# Substitutions in a minibinder against the ferric uptake regulation protein

The binder covers an N-terminal loop, the neighbouring helix and several further loops on the ferric uptake regulation protein of Pseudomonadota, a surface where charged side chains surround nonpolar patches.

Target sequence: MYDGDYALRQEDLVRLLESRGVTPTEQRLEVGKVVLRQPQHLSADEILAEVNREQARVSKATVYNTLKLFVERGLVREINVDPTRMIYDSTTRPHHHFYNSDSGRLYDIEPGAVEISAMPRLPDGTVEDGVEVIIRIRNRP

Starting binder: SEEEILEEAYKELYRRFRKLEEKPGLTDKEVKKGVREIAEEVKAKEENKNPGYDVIISAYVERVGGKVVISFNVNLPKKQ

Structure prediction before any mutation:
């Protein structure tokens, strides 16, 4: 793992939170340092473990509430590929994923690699708000 | 619009990071340096074109099956 490859500086993280209406409290910044500083796909439990790796800094409740707020304010996306764990994706632009059910890992699909040849008519009174393709894969035996 | 700026920045970053991934013989340090240089150049270009926005880029480099793979994210908070 390449720690600090080109991660957000703390001042950029503060600006990002503020731009989405999130007051950058110390505890929210601790969560943000884990989930927002670089592209990643992590469960809430993985985020909790990393936030508290060196010392207990943030309660489980605060991590979950912060992640809910981050989702509400468009800072992360919830990826619902596994009924036992929610994955949080720091890339919020529309894109598609592979999900490996053996490893529990998500991988971004290269832009343009998925083409949807036909789209159904939308229900009356609605507009498209995005398309997400998840290709579920598993390891060869 | 914000969406148009994001799309432009993403396409440019993707193009340049893909070229970096394809270069043979680079060490991990050399790849990380290239990622930093590309990100900083694209940030500066886009911010000059769009002075109402901060262009915030992050990236992560890994080797998958010996092949360099660069993931990245772009965020455009409006300047206050």
């Amino acid at each position: 793992m390449y720690d600090g490859d080109y991660a957000l500086r703390q001042e950029d993280l503060v600006r990002l939170l503020e731009s989405r209406g999130v007051t950058p409290t110390e505890q929210r910044l601790e969560v943000g340092k884990v989930v927002l500083r670089q592209p990643q796909h992590l469960s809430a439990d993985e985020i909790l473990a990393e936030v508290n790796r060196e010392q207990a800094r943030v309660s489980k409740a605060t991590v979950y509430n912060t992640l809910k707020l981050f989702v509400e304010r468009g800072l992360v996306r919830e990826i619902n590929v596994d009924p036992t764990r929610m994955i949080y994706d720091s890339t919020t632009r529309p894109h598609h994923h592979f999900y490996n059910s053996d490893s529990g890992r998500l991988y971004d699909i290269e832009p343009g690699a998925v083409e949807i040849s036909a789209m159904p008519r939308l229900p009356d009174g609605t507009v498209e708000d995005g398309v997400e393709v998840i290709i579920r894969i598993r390891n060869r035996p | 619009s914000e969406e148009e700026i994001l799309e432009e920045a993403y396409k440019e970053l993707y193009r340049r990071f893909r070229k970096l991934e394809e270069k043979p013989g680079l060490t991990d340090k050399e790849v990380k340096k290239g990622v930093r240089e590309i990100a900083e150049e694209v940030k500066a270009k886009e911010e000059n074109k769009n002075p109402g926005y901060d262009v915030i880029i992050s990236a992560y480099v890994e080797r998958v099956g010996g092949k360099v793979v660069i993931s990245f994210n772009v965020n455009l908070p409006k300047k206050q």

The binder's first helix faces target R93, E110 and P111, and its second covers target D5 and Y6. Its first strand pairs with the backbone of target Y6 and reaches target R15, while its second meets target L16, P39 and T91.

All structures and binding changes here are computed rather than measured. Each mutant of the binder is compared with the parent sequence, the best design so far.

1. What does E46M do at a second-helix position with no steady target contact? Predicted affinity is essentially unchanged. Methionine finds no lasting partner either, which probably explains the result, although binder E62 gains a salt bridge to target R105.

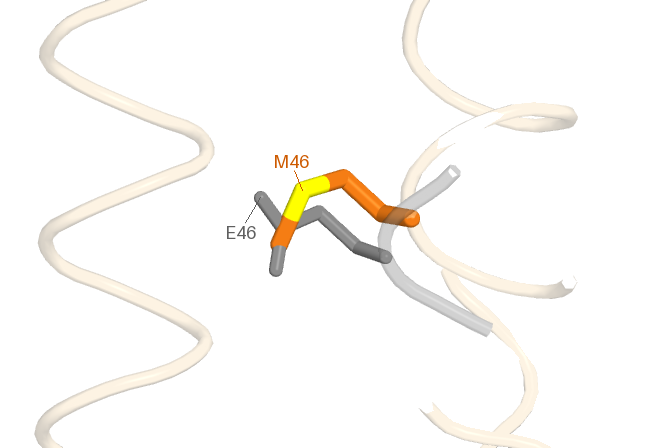
E46M is shown with the old side chain gray and the new one orange; target residues, blue in close-ups, are too distant to appear. Only one of the repeated predictions is pictured each time, with dashes for its possible hydrogen bonds; only those that persist from model to model count as bonds in the text.

2. Binder V35 grazes target Y6, and E40 rests against it. How do V35N and E40H fare in the second helix? The pair is predicted to destabilize the complex. No reliable pose emerges, but placing polar asparagine beside the ring while changing another of its neighbours may spoil the tyrosine's seat.

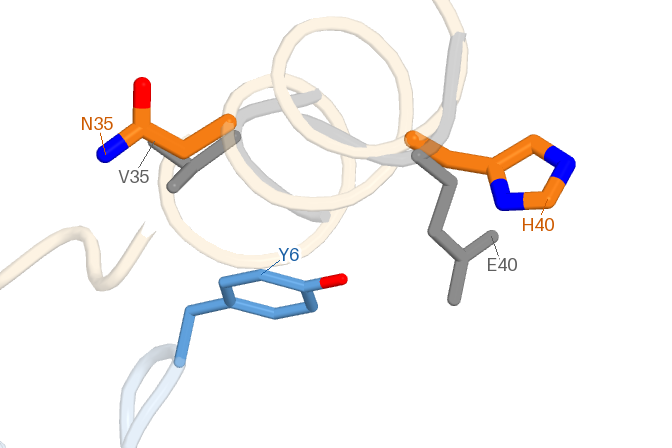
V35N and E40H are laid onto the parent's pose beside target Y6.

3. What follows from K32L, which replaces the second helix's salt bridge partner for target D5, and E62K, at a first-strand site without steady contact? Predicted affinity decreases. The binder cannot be placed with confidence, so neither the missing positive charge at 32 nor the reversed charge at 62 can be singled out.

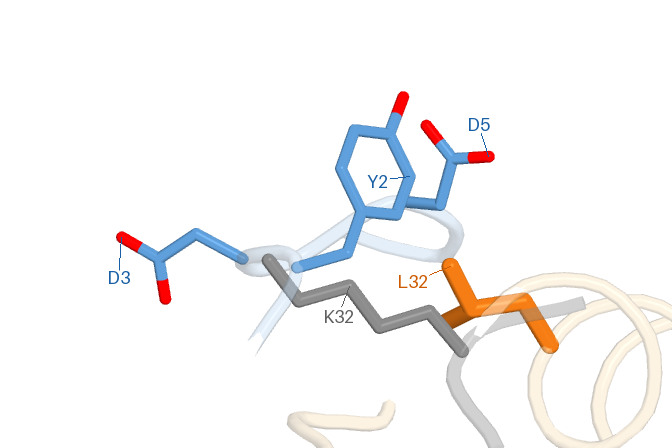
K32L is shown with target Y2, D3 and D5.

4. What if E40H, against target Y6, comes with D54N, where the first strand forms a salt bridge to target R15? This mutant is expected to be a weaker binder, and its pose is uncertain. Sharing E40H with mutant 2 makes histidine a suspect, though it is never tested alone.

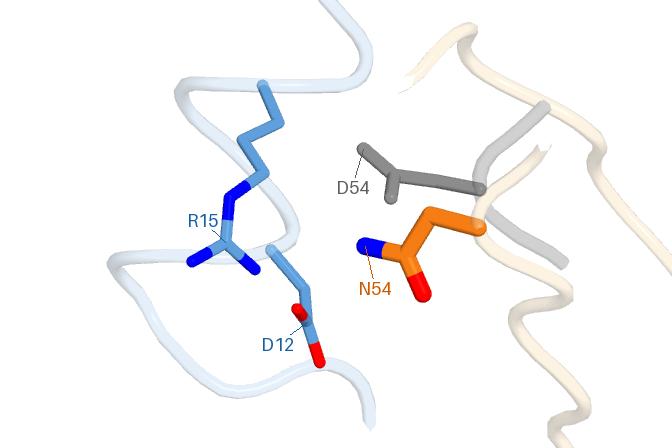
D54N appears beside target D12 and R15.

5. In the first helix, Y10 touches target R93 and P111, while Y14 touches target P111 and hydrogen bonds to target E110. What do Y10R and Y14F change? Predicted affinity holds level. R10 lies against target R93 despite their like charges, and F14 still covers target E110 and P111, suggesting that the hydroxyl is dispensable.

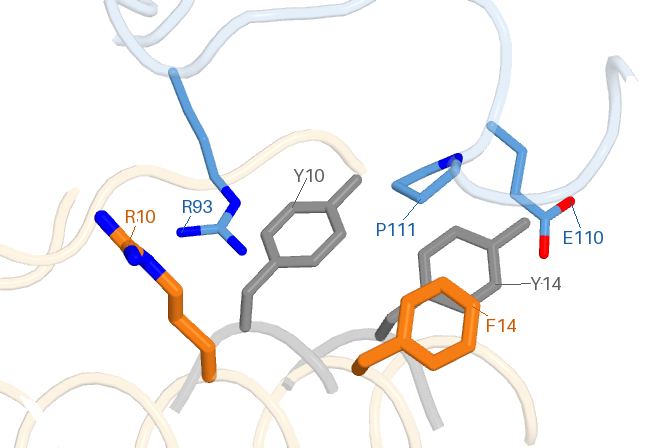
Y10R and Y14F are shown with target R93, E110 and P111.

6. First-strand Y60 only brushes target D5, Q38 and P39, so what comes of Y60R? It is predicted to boost binding and enters the parent sequence. Arginine settles against target Q38 and P39, while binder I56 loses contact with target L8. A flexible chain may follow this loop more closely than a rigid ring.

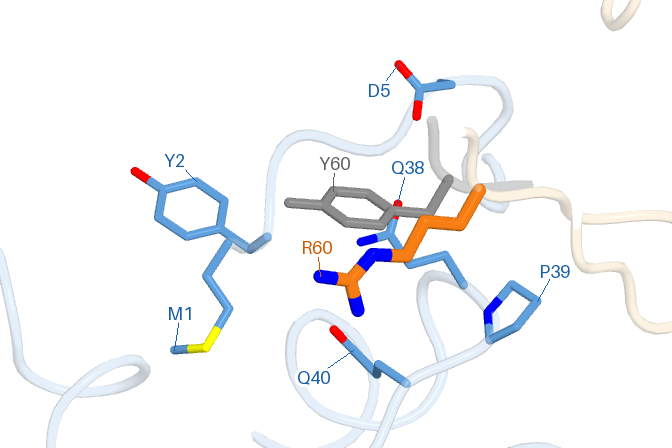
Y60R is shown among target residues including D5, Q38 and P39.

7. Binder I56 rests on target D12, and second-strand P77 now just skims target R15 and S19. How do I56L and P77I perform? Predicted affinity increases, and both are carried forward. L56 stays on target D12, I77 lies across target R15, L16 and S19, and the backbone of binder L76 hydrogen bonds to target R20, although some packing on target Y6 and P39 is lost. Replacing proline plausibly frees the backbone and adds nonpolar surface, but either substitution could contribute.

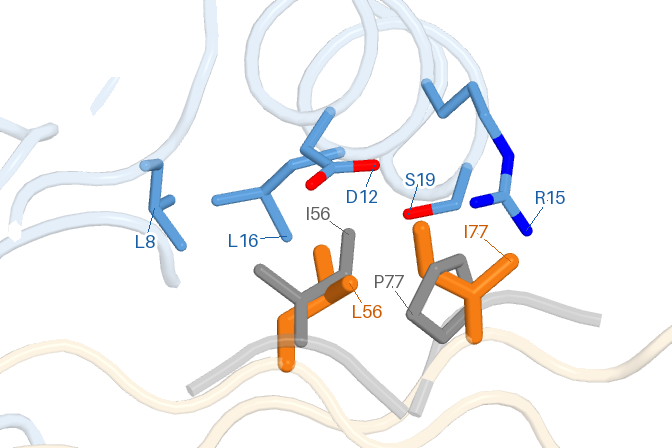
I56L and P77I appear with target L8, D12, R15, L16 and S19.

8. What happens with S58W and N75Q, where serine touches target L8 and Q38 and asparagine touches target L16? Binding is predicted to stay about the same. W58 meets target A7 and L8 and hydrogen bonds to the backbone of target L36, while Q75 adds hydrogen bonds to target R20 and T92. Binder R60 now sits near target R37, and that repulsion may offset the additions.

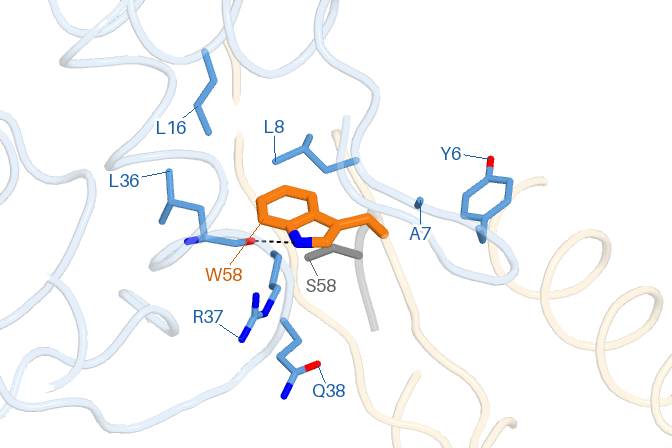
S58W is shown with target residues including A7, L8, L36 and Q38.

9. Binder D54 pairs with target R15, and second-strand S71 sits on target P39. Does lengthening them through D54E and S71N matter? The modelled complex is about as stable as before. Both contacts survive, so there seems to be room, although E54 approaches the like charge of target D12.

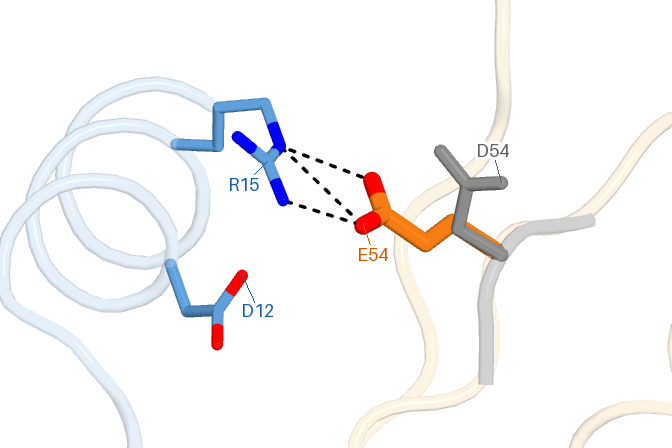
D54E appears with target D12 and R15.

10. How does Y10E fare, given that the tyrosine leans on target R93? Predicted affinity scarcely moves. Glutamate keeps the contact and adds a salt bridge, perhaps merely repaying the loss of the ring, since ion pairs compete with water.

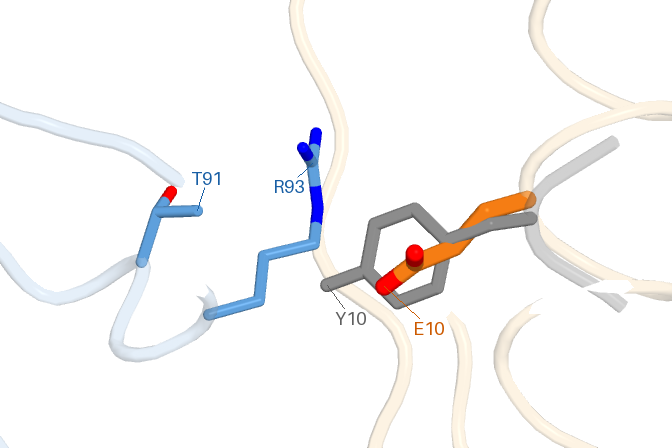
Y10E is shown beside target T91 and R93.

11. Binder Y14 covers target E110 and P111, while N73 touches target T91 and hydrogen bonds to the backbone of target S90. What do Y14I and N73S bring? The mutant is expected to bind much like its parent. I14 retains only target P111, and S73 hydrogen bonds to target T91, so one polar link may stand in for another.

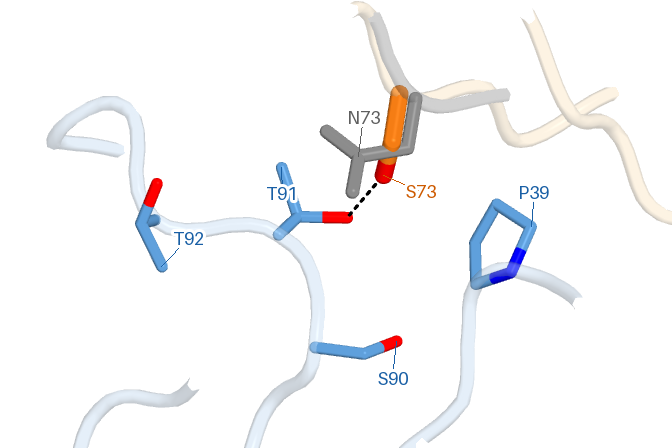
N73S is shown with target P39, S90, T91 and T92.

12. What about R18K, at the first helix's salt bridge to target E110, together with S71N on target P39? No real change in binding is predicted. Lysine keeps the bridge and asparagine keeps the proline contact, suggesting that either positive side chain serves at 18.

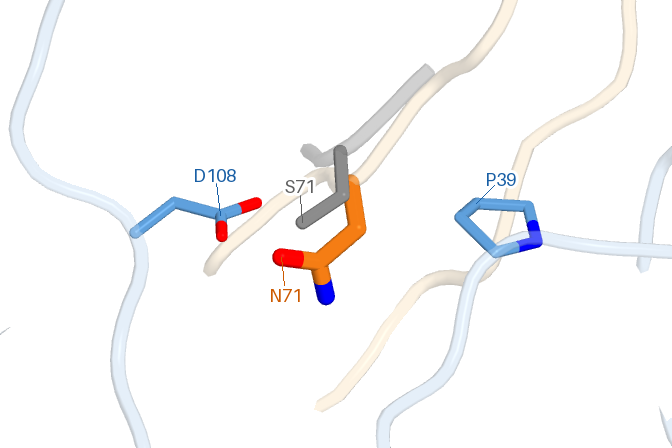
S71N appears near target P39 and D108.

13. Binder D54 forms an ion pair with target R15, whereas I57 only grazes target Y6 and L8. Where do D54Q and I57M lead? Predicted affinity remains similar. Q54 hydrogen bonds to target R15, M57 stays marginal, and binder L56 reaches target L16. A neutral polar group can apparently replace the charge at 54.

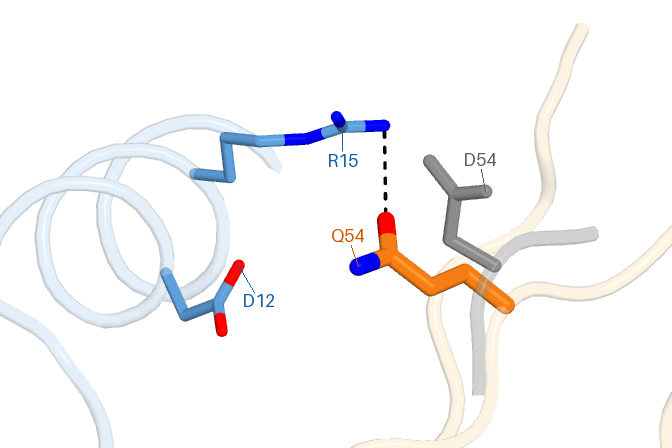
D54Q is shown with target D12 and R15.

14. With binder Y10 against target R93 and S71 against target P39, what is the effect of Y10D and S71L? The pair leaves predicted stability about where it was. D10 forms a salt bridge to target R93, echoing glutamate, and L71 rests on target P39, which seems to accept polar and nonpolar neighbours alike.

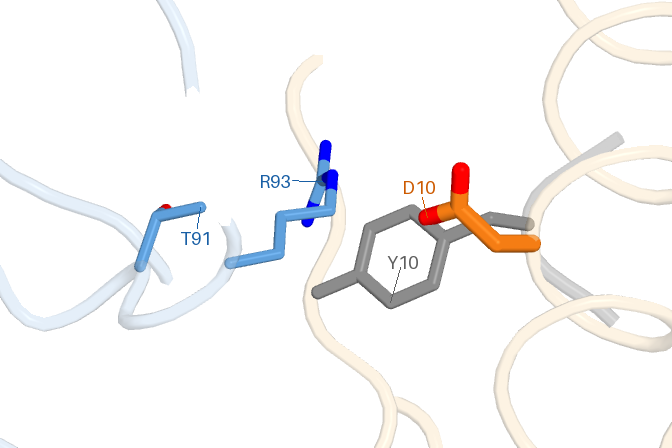
Y10D appears beside target T91 and R93.

15. First-helix E7 hardly reaches target R93, and second-strand F72 just brushes target P39 and T91. What do E7D and F72L do? They are predicted to stabilize the complex, and both join the parent sequence. D7 forms a salt bridge to target R93, while L72 remains peripheral. Binder V64 gains contact with target Y107, and binder K32 loses its bridge to target D5. The shorter acid may place its charge better, or leucine may let the strands shift; their effects are not separated.

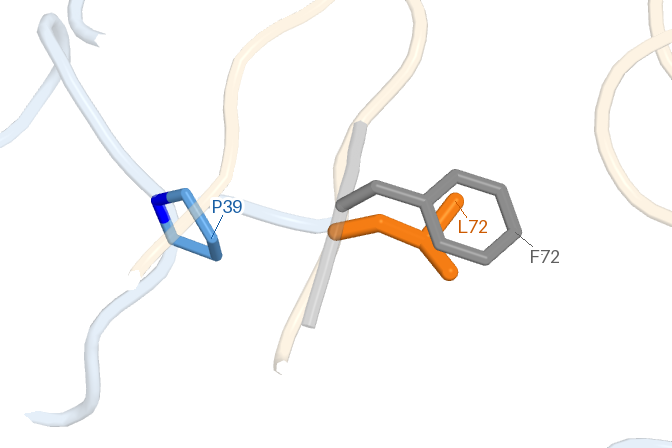
F72L is shown near target P39.

16. How does the complex respond to S58M, where the first-strand serine touches target L8? The substitution is predicted to diminish binding. Methionine reaches target L8, R37 and Q38, and binder K32 regains its salt bridge, so the contacts do not explain the decline. Size alone is a doubtful reason, because tryptophan is tolerated here alongside N75Q.

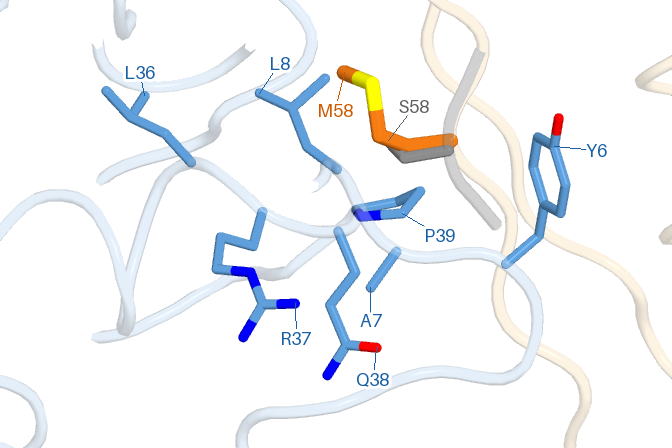
S58M is shown among target residues including L8, R37 and Q38.

The best design overall is mutant 15, which carries E7D, I56L, Y60R, F72L and P77I and is expected to be a far stronger binder than the starting design.

Final binder: SEEEILDEAYKELYRRFRKLEEKPGLTDKEVKKGVREIAEEVKAKEENKNPGYDVLISARVERVGGKVVISLNVNLIKKQ

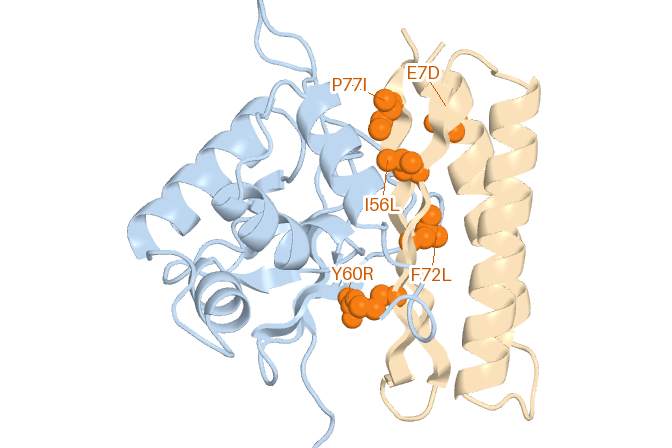
The final complex shows the target in pale blue and the binder in pale orange, with side chains that differ from the start as orange spheres.

The predictions favor a binder that surrounds target Y6 with R36, A39 and E40 and pairs with its backbone through A59. They prefer arginine to tyrosine at binder position 60, against target P39. They also favor two pairs: the nonpolar L56 and I77 along the target helix, and the short acid D7, facing target R93, together with L72.

Other binder positions look more permissive. Position 18 accepts either lysine or arginine opposite target E110, 54 takes an acid or glutamine opposite target R15, and 14 takes an aromatic ring or isoleucine over target P111. Positions 10 and 71 tolerate varied chemistry.

The predictions argue against methionine at 58, against K32L with E62K, and against E40H with either V35N or D54N. On this surface, added contacts alone do not guarantee higher predicted affinity.